Designing a minibinder against a CHRD domain-containing protein

The surface covered by the binder was a patch of strands and loops on a CHRD domain-containing protein from a Gemmatimonadota bacterium, where aromatic and proline rings lay among acidic side chains. The binder was a helical miniprotein of 81 residues. All structures and binding outcomes here were computed, and none was measured.

Target sequence: MASRYFLGNLLVLAVLAAACGDDETGPSEERFASVLSGAGEVPAVATSASGSASLKLRGSTMDVTVSVSNLGGAFAVHIHGPATTGQEADPVVGLPIADGVTSGTLASVTGATATSLRGLTVMKGTVSFDSALVLIRKGLAYINVHTEANPDGEIRGHIGKSATSNPDPPGGGGY

Starting binder: MTAEEFLLKFISKMPQFTPEKAKEAAATIAKQLEEFRAQGLSPEEILQKLSQIDWKKYIKDERKSKKAADIMYDVLLKVAQ

Predicted starting complex, target first:
């Protein structure tokens, strides 16, 4: 009994498992974005500089890219939290930045984890890299770009959930 | 521009410091930087030593001193080069 249908079912299951058994069962990718401006600073900063950021979180892994326009003298890019718009918070993660960028990609980190930070710095006093990911997921984090002209920050943007490639169908609603 | 002049210009823009404390901090850091370079310390060793600064000496408000320490770490990384 098991031998006959088991062989037939095994071949069918093996074919279906191979067709359905790709490696897409890992943690869902969550996407976040930030629009950085002087108006986002606390207090607001008058500047023509602007920026944007894209973040992808997958379990305990983070990708982050920060791009800028009309920015000079950048010396640091940090993720801060916990804070909402209009609040200030301590930095929790520092990003490695490209030297001398005034327009274009200022920071880009792929595959950062608590054990392989990929050039990120967990800031002194921050509990862990994983706690920074929690702040991002809760909407309690912002990106700040520090410049020589504005050491407290020249452009800031809150990190918010973006339209995602992996939206869960809601049981009863939207996003 | 000297390291002290650069540091003073930078620190003077930080709202956490009074002008008097900005001068004091800039002078102290510049002196320590010169001493560490004379000892042949690498940029990484210099940054490690400069990062031990007790910012509460310059800024009594605990929240402000912590914020200043965070900002200054990146400045110290730059000047330690």
């Amino acid at each position: 009994m098991a031998s006959r249908y088991f062989l037939g079912n095994l071949l069918v299951l093996a074919v279906l498992a191979a067709a359905c058994g790709d490696d897409e069962t890992g943690p869902s990718e969550e996407r976040f974005a930030s629009v950085l401006s002087g108006a986002g600073e606390v207090p607001a900063v008058a500047t023509s500089a602007s920026g944007s950021a894209s973040l992808k979180l997958r379990g305990s892994t983070m990708d982050v890219t920060v791009s800028v326009s009309n920015l000079g003298g950048a010396f640091a890019v940090h993720i801060h939290g916990p804070a909402t718009t209009g609040q200030e918070a301590d930095p929790v993660v520092g990003l490695p930045i490209a030297d001398g960028v005034t327009s274009g990609t200022l920071a880009s980190v792929t595959g950062a984890t608590a054990t392989s930070l990929r050039g990120l710095t967990v800031m002194k006093g921050t509990v862990s890299f994983d706690s920074a990911l929690v702040l991002i997921r809760k909407g309690l984090a912002y990106i700040n770009v520090h410049t020589e002209a504005n050491p407290d920050g020249e452009i800031r943007g809150h990190i918010g959930k973006s339209a995602t490639s992996n939206p869960d169908p809601p049981g009863g609603g939207g996003y | 521009m000297t390291a002290e002049e650069f540091l003073l210009k930078f620190i003077s823009k930080m709202p956490q410091f009074t002008p008097e404390k900005a001068k004091e901090a800039a002078a102290t850091i510049a002196k320590q930087l010169e001493e560490f370079r004379a000892q042949g310390l690498s940029p990484e060793e210099i940054l490690q030593k400069l990062s031990q600064i007790d910012w509460k000496k310059y800024i009594k408000d605990e929240r402000k001193s912590k914020k200043a320490a965070d900002i200054m770490y990146d400045v110290l990384l730059k000047v330690a080069q």

In the starting model, the binder's helix 1 and the loop after it lay along the target's Glu148, Pro151 and Asp152. Helix 4 reached from the target's Glu88 and Asp90 to its Phe75 and His78. Each mutant was built on the running best, initially this starting binder, and compared with it.

1. Carrying P15K, the binder was predicted to bind about as well as the running best. Its Pro15, in the loop after helix 1, had rested against the target's Asp152. Lysine offered a complementary charge but made no lasting contact, and the mutation was not kept.

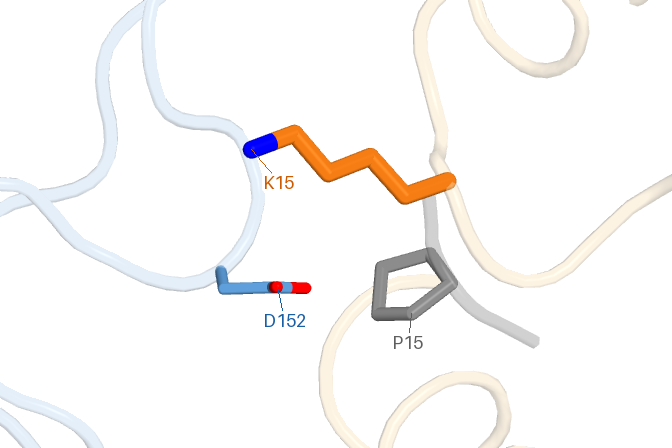
P15K beside the target's Asp152, with the old side chain in gray, the new one in orange and target residues in blue. Dashes in these pictures mark polar contacts in a single prediction; the text goes by what most predictions agree on, which may be fewer bonds.

2. As a variant of the running best, D70E was a weaker binder in the prediction. The binder's Asp70, on helix 4, had leaned on the target's Pro91, close to the like-charged Asp90. Glutamate kept that negative charge on a longer arm, which may have worsened the repulsion, though the mutant could not be placed reliably on the target.

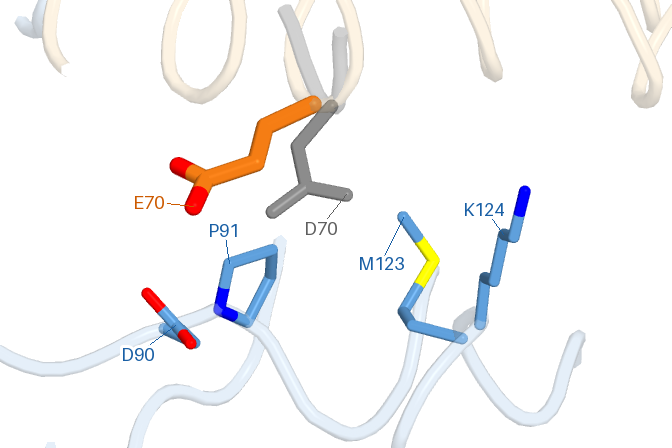
D70E with the target's Asp90, Pro91, Met123 and Lys124.

3. Were the binder to take on P15K/W55Y/S65A/L77K, the predicted result would be improved binding. This time its Lys15 lay against the target's Asp152, with a backbone hydrogen bond between them. Binder positions 55 and 65 had no stable target contact before or after, while Lys77 on helix 4 newly grazed the target's Thr121. Since P15K alone had made little difference, the gain probably needed at least one of the other mutations. All four were carried forward.

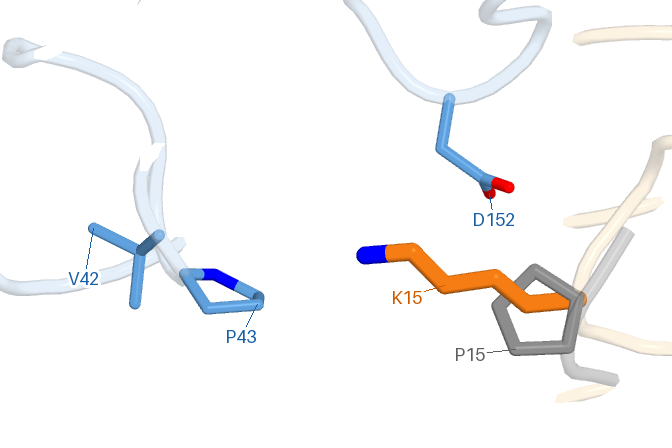
P15K with the target's Val42, Pro43 and Asp152.

4. The computed affinity of the K13F/Q16R/S51D/D74Y variant, set against the running best, came out behind. The binder's Lys13 had lain on the target's Ala149 and Pro151, Gln16 had hydrogen-bonded to Asp152, and Ser51 had brushed Lys124. Its Asp74 had fitted against the target's Phe75 and Ala76 while hydrogen-bonding to His78, a role a bulky tyrosine might fill poorly. No dependable model of the complex emerged, and no single mutation could be blamed.

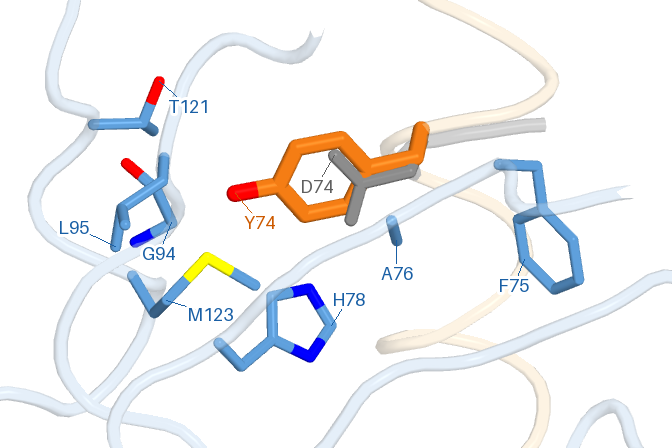
D74Y with target residues including Phe75, Ala76 and His78.

5. Upon K78R, the complex was predicted to form about as readily as before. The binder's Lys78, on helix 4, had no persistent contact in the running best. Arginine lay against the target's Phe75 and formed a salt bridge with Asp99, but these additions brought no clear benefit, perhaps because exposed ion pairs compete with water. Lysine stayed.

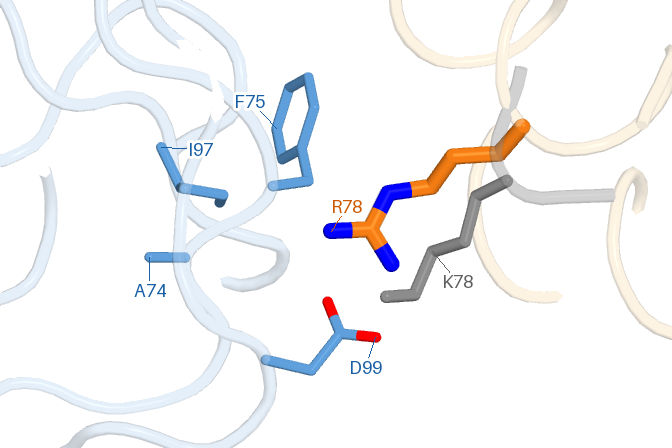
K78R with the target's Ala74, Phe75, Ile97 and Asp99.

6. Carrying F10L/K13V/Q16L/Y73Q, the binder was expected to be far weaker than the running best. Its Phe10 had nestled against the target's Phe75, Glu148 and Pro151, Lys13 against Ala149 and Pro151, and Tyr73 against Thr121. The shorter side chains on helix 1 may have covered less of this surface, and leucine could not reproduce Gln16's side-chain hydrogen bond to the target's Asp152. These remained inferences, as the mutant's placement was uncertain.

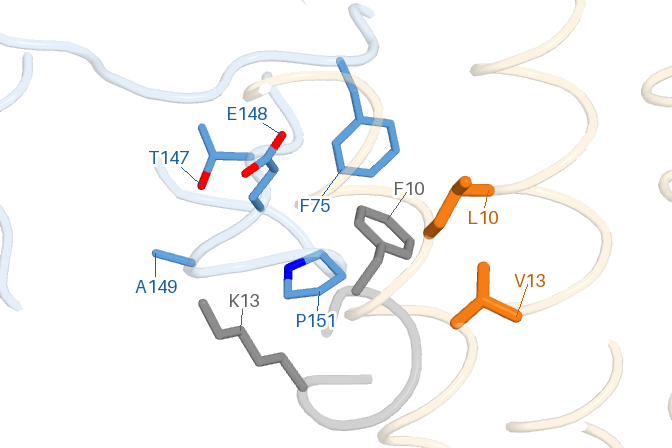
F10L and K13V, laid onto the earlier design's pose, with target residues including Phe75, Glu148, Ala149 and Pro151.

7. As a variant of the running best, K9H/F10S was modelled as a weaker binder. On helix 1, Lys9 had only skimmed the target's Glu148, whereas Phe10 had packed against it and the rings of Phe75 and Pro151. Replacing a large nonpolar ring with a small polar serine seemed the likelier cause, but the mutations were not separated and the new binding arrangement was unresolved.

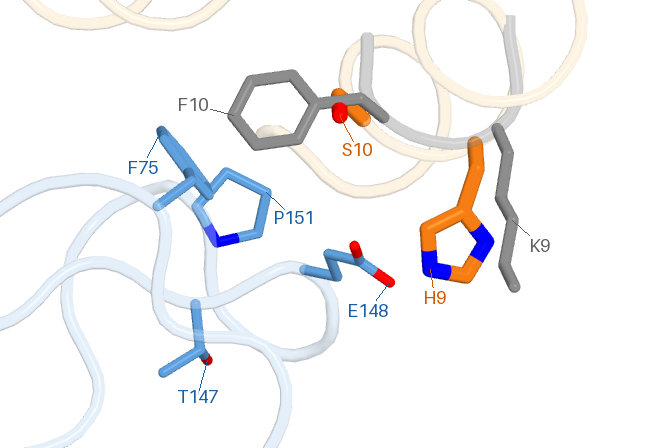
F10S and K9H with the target's Phe75, Thr147, Glu148 and Pro151.

8. Were the binder to take on K15P/K66R/I71M/Y73F, the computed result would be a large loss of binding. Its Lys15 had engaged the target's Asp152, Lys66 had formed a salt bridge with Asp90, and Tyr73 had touched Thr121. Its Ile71 had sat among the target's Phe75, Pro151 and Asp152. The helix 4 swaps were chemically mild, while proline removed a charge and a backbone NH from the loop. With no trustworthy model of the mutant complex, the cause stayed open.

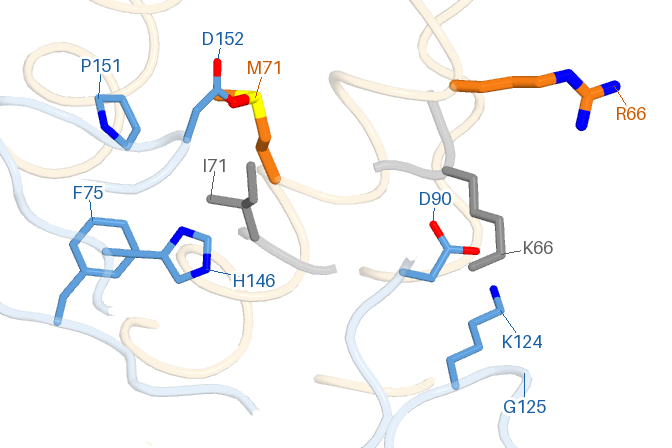
I71M and K66R with target residues including Phe75, Asp90, Pro151 and Asp152.

9. The predicted affinity of F6I/M14Y/K15P/K66L fell far behind that of the running best. The binder's Phe6 had been in glancing contact with the target's Glu148, and Met14 had rested on Pro151. Losing Lys15 and Lys66 removed positive charges beside the target's Asp152 and Asp90, plausibly a poor trade on an acidic surface. Here too, the mutant's position on the target was unclear.

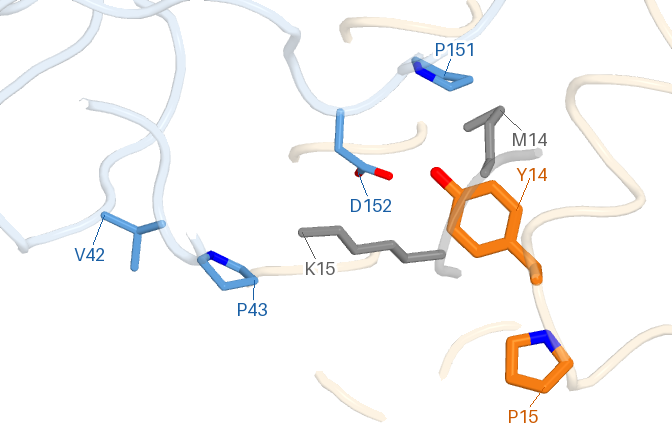
K15P and M14Y, laid onto the earlier design's pose, with the target's Val42, Pro43, Pro151 and Asp152.

10. Upon F10M/I71K, the complex was predicted to form less readily. The binder's Met10 kept the phenylalanine's partners, but Lys71 gave up the isoleucine's packing on the target's Phe75 and Pro151, staying against Asp152 and forming a salt bridge with it. The binder's Gln16 lost its hydrogen bond to that aspartate, while Lys13 gained one to the backbone of the target's Glu148. The new polar contacts apparently did not repay these losses, although F10M may also have contributed.

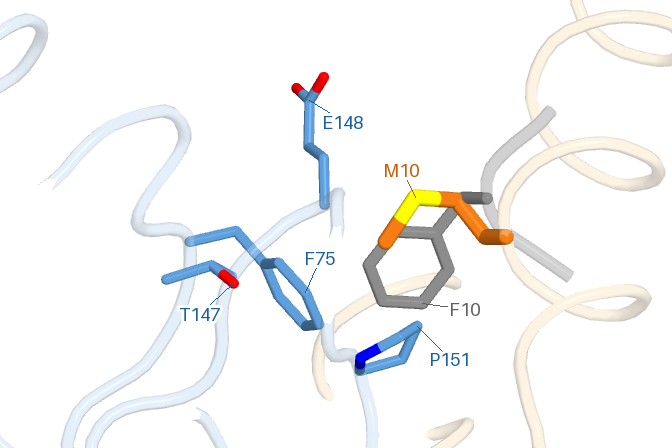
F10M with the target's Phe75, Thr147, Glu148 and Pro151.

11. Carrying K57Q, the binder was predicted to be stronger than the running best. Neither lysine nor glutamine at this loop position held a contact with the target. Elsewhere, the binder's Lys78 settled onto the target's Phe75, so the effect may have been indirect. The mutation was kept.

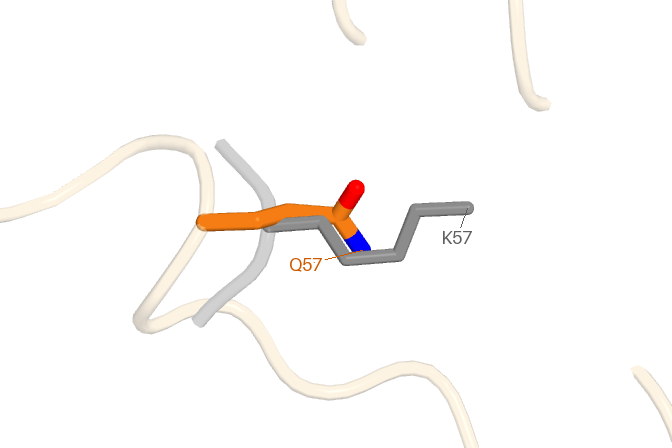
K57Q, with no target residue close enough to be drawn.

12. As a variant of the running best, I11M was computed to be a stronger binder. Position 11, on helix 1, made no sustained target contact with either side chain, so the contacts did not explain the gain. Met11 was carried forward.

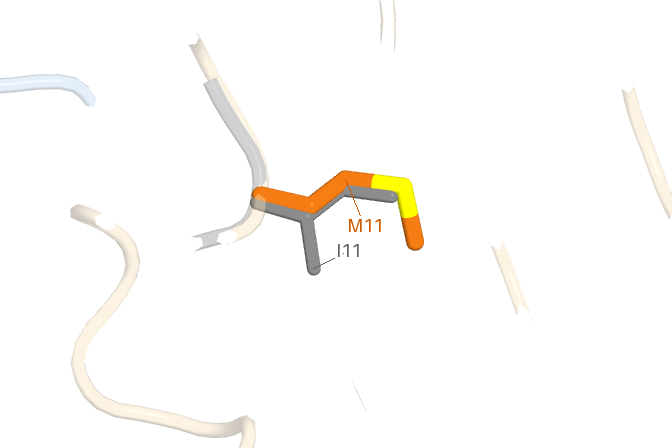
I11M, with no target residue near enough to show.

13. Were the binder to take on M14W/S51M/D70H/D74S, the expected result would be much poorer binding. Its Trp14 kept methionine's contact with the target's Pro151 and added packing and a hydrogen bond to Asp152. His70 lay on the target's Asp90 and Pro91, and position 51 remained out of contact. Ser74, however, only brushed the target's Phe75, Ala76 and His78, losing aspartate's hydrogen bond. The binder shifted: Ile71 gained the target's His146, but Lys9 lost a salt bridge to Glu148, Phe10 left that same residue, and Lys13 left Ala149. Losing the Asp74 anchor or accommodating tryptophan could have driven the movement.

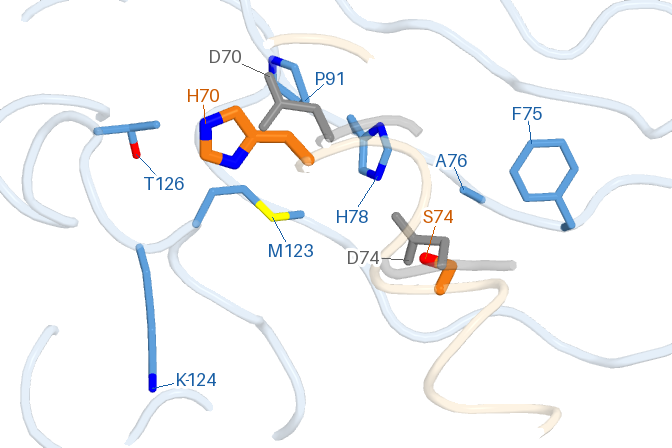
D70H and D74S with target residues including Phe75, Ala76, His78 and Pro91.

14. The modelled affinity of D70F/Y73Q came out ahead of the running best. The binder's Phe70 removed the like-charge pairing with the target's Asp90 and spread across Asp90, Pro91 and Met123, the latter two offering nonpolar surface suited to a ring. Position 73 traded light contacts with the target's Leu120 and Thr121 for equally light ones with Met123 and Lys124. Phe70 looked the likelier contributor, though it was not tried alone. Both mutations were kept.

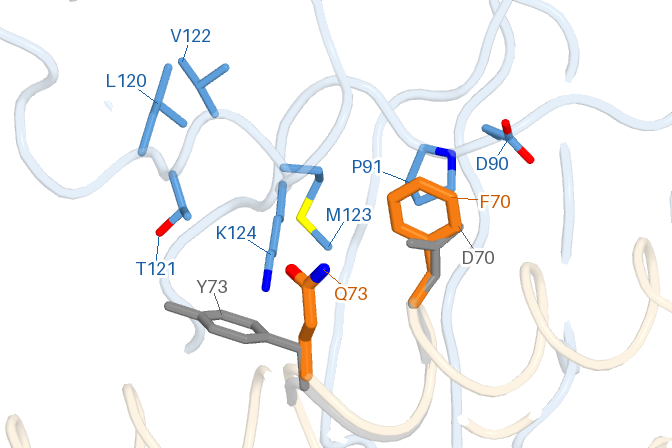
D70F and Y73Q with target residues including Asp90, Pro91, Met123 and Lys124.

15. Upon Q16P, the complex was predicted to form far less readily. The binder's Gln16 had hydrogen-bonded to the target's Asp152, whereas proline, which has no hydrogen-bond donor, made no lasting contact. The binder's Lys67 also lost its salt bridge to Asp152, suggesting that the rigid proline disturbed the surrounding arrangement. Gln16 stayed.

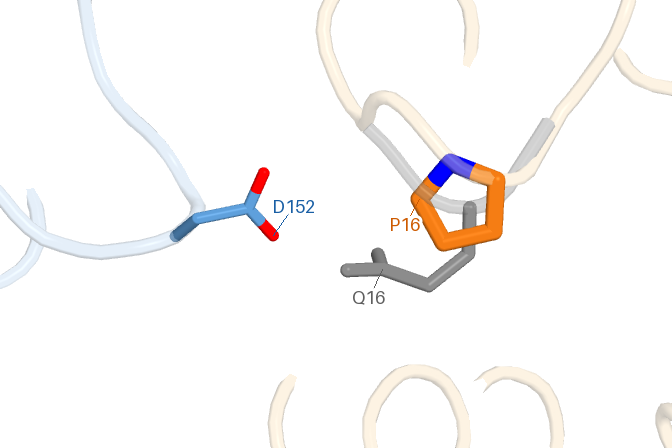
Q16P beside the target's Asp152.

The best design overall was mutant 14, carrying I11M/P15K/W55Y/K57Q/S65A/D70F/Y73Q/L77K. It was predicted to bind far better than the starting binder, and its interface was modelled with confidence.

Final binder: MTAEEFLLKFMSKMKQFTPEKAKEAAATIAKQLEEFRAQGLSPEEILQKLSQIDYKQYIKDERKAKKAAFIMQDVLKKVAQ

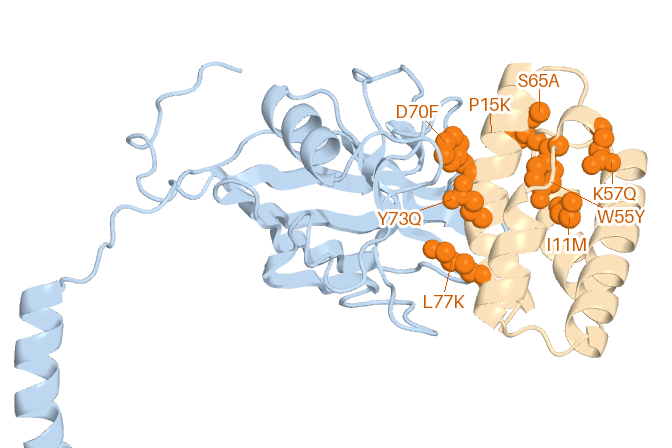
The whole final complex, with the target in pale blue, the binder in pale orange and side chains that differ from the start as orange spheres.

The predictions favored a nonpolar center, with the binder's Phe10, Met14, Ile71 and Val75 covering the target's Phe75 and Pro151, flanked by Lys13 and Lys78. Around it, they favored partners for the target's acids: Lys9 for Glu148, Lys66 for Asp90, Lys67 for Glu88 and Asp152, and Lys15 and Gln16 for Asp152. Gln16 had the most direct support, since replacing it alone with proline was so costly. The best model also kept Asp74 hydrogen-bonded to the target's His78 and placed an aromatic ring at binder position 70, over the target's Pro91 and Met123.

The predictions argued against proline at binder position 16 and an acid, especially glutamate, at 70. Less directly, since these mutations came in groups, they argued against shrinking Phe10, putting a charge at 71 or replacing Asp74. Extra salt bridges did not reliably help, while Met11 and Gln57 improved predicted binding without any steady target contact of their own.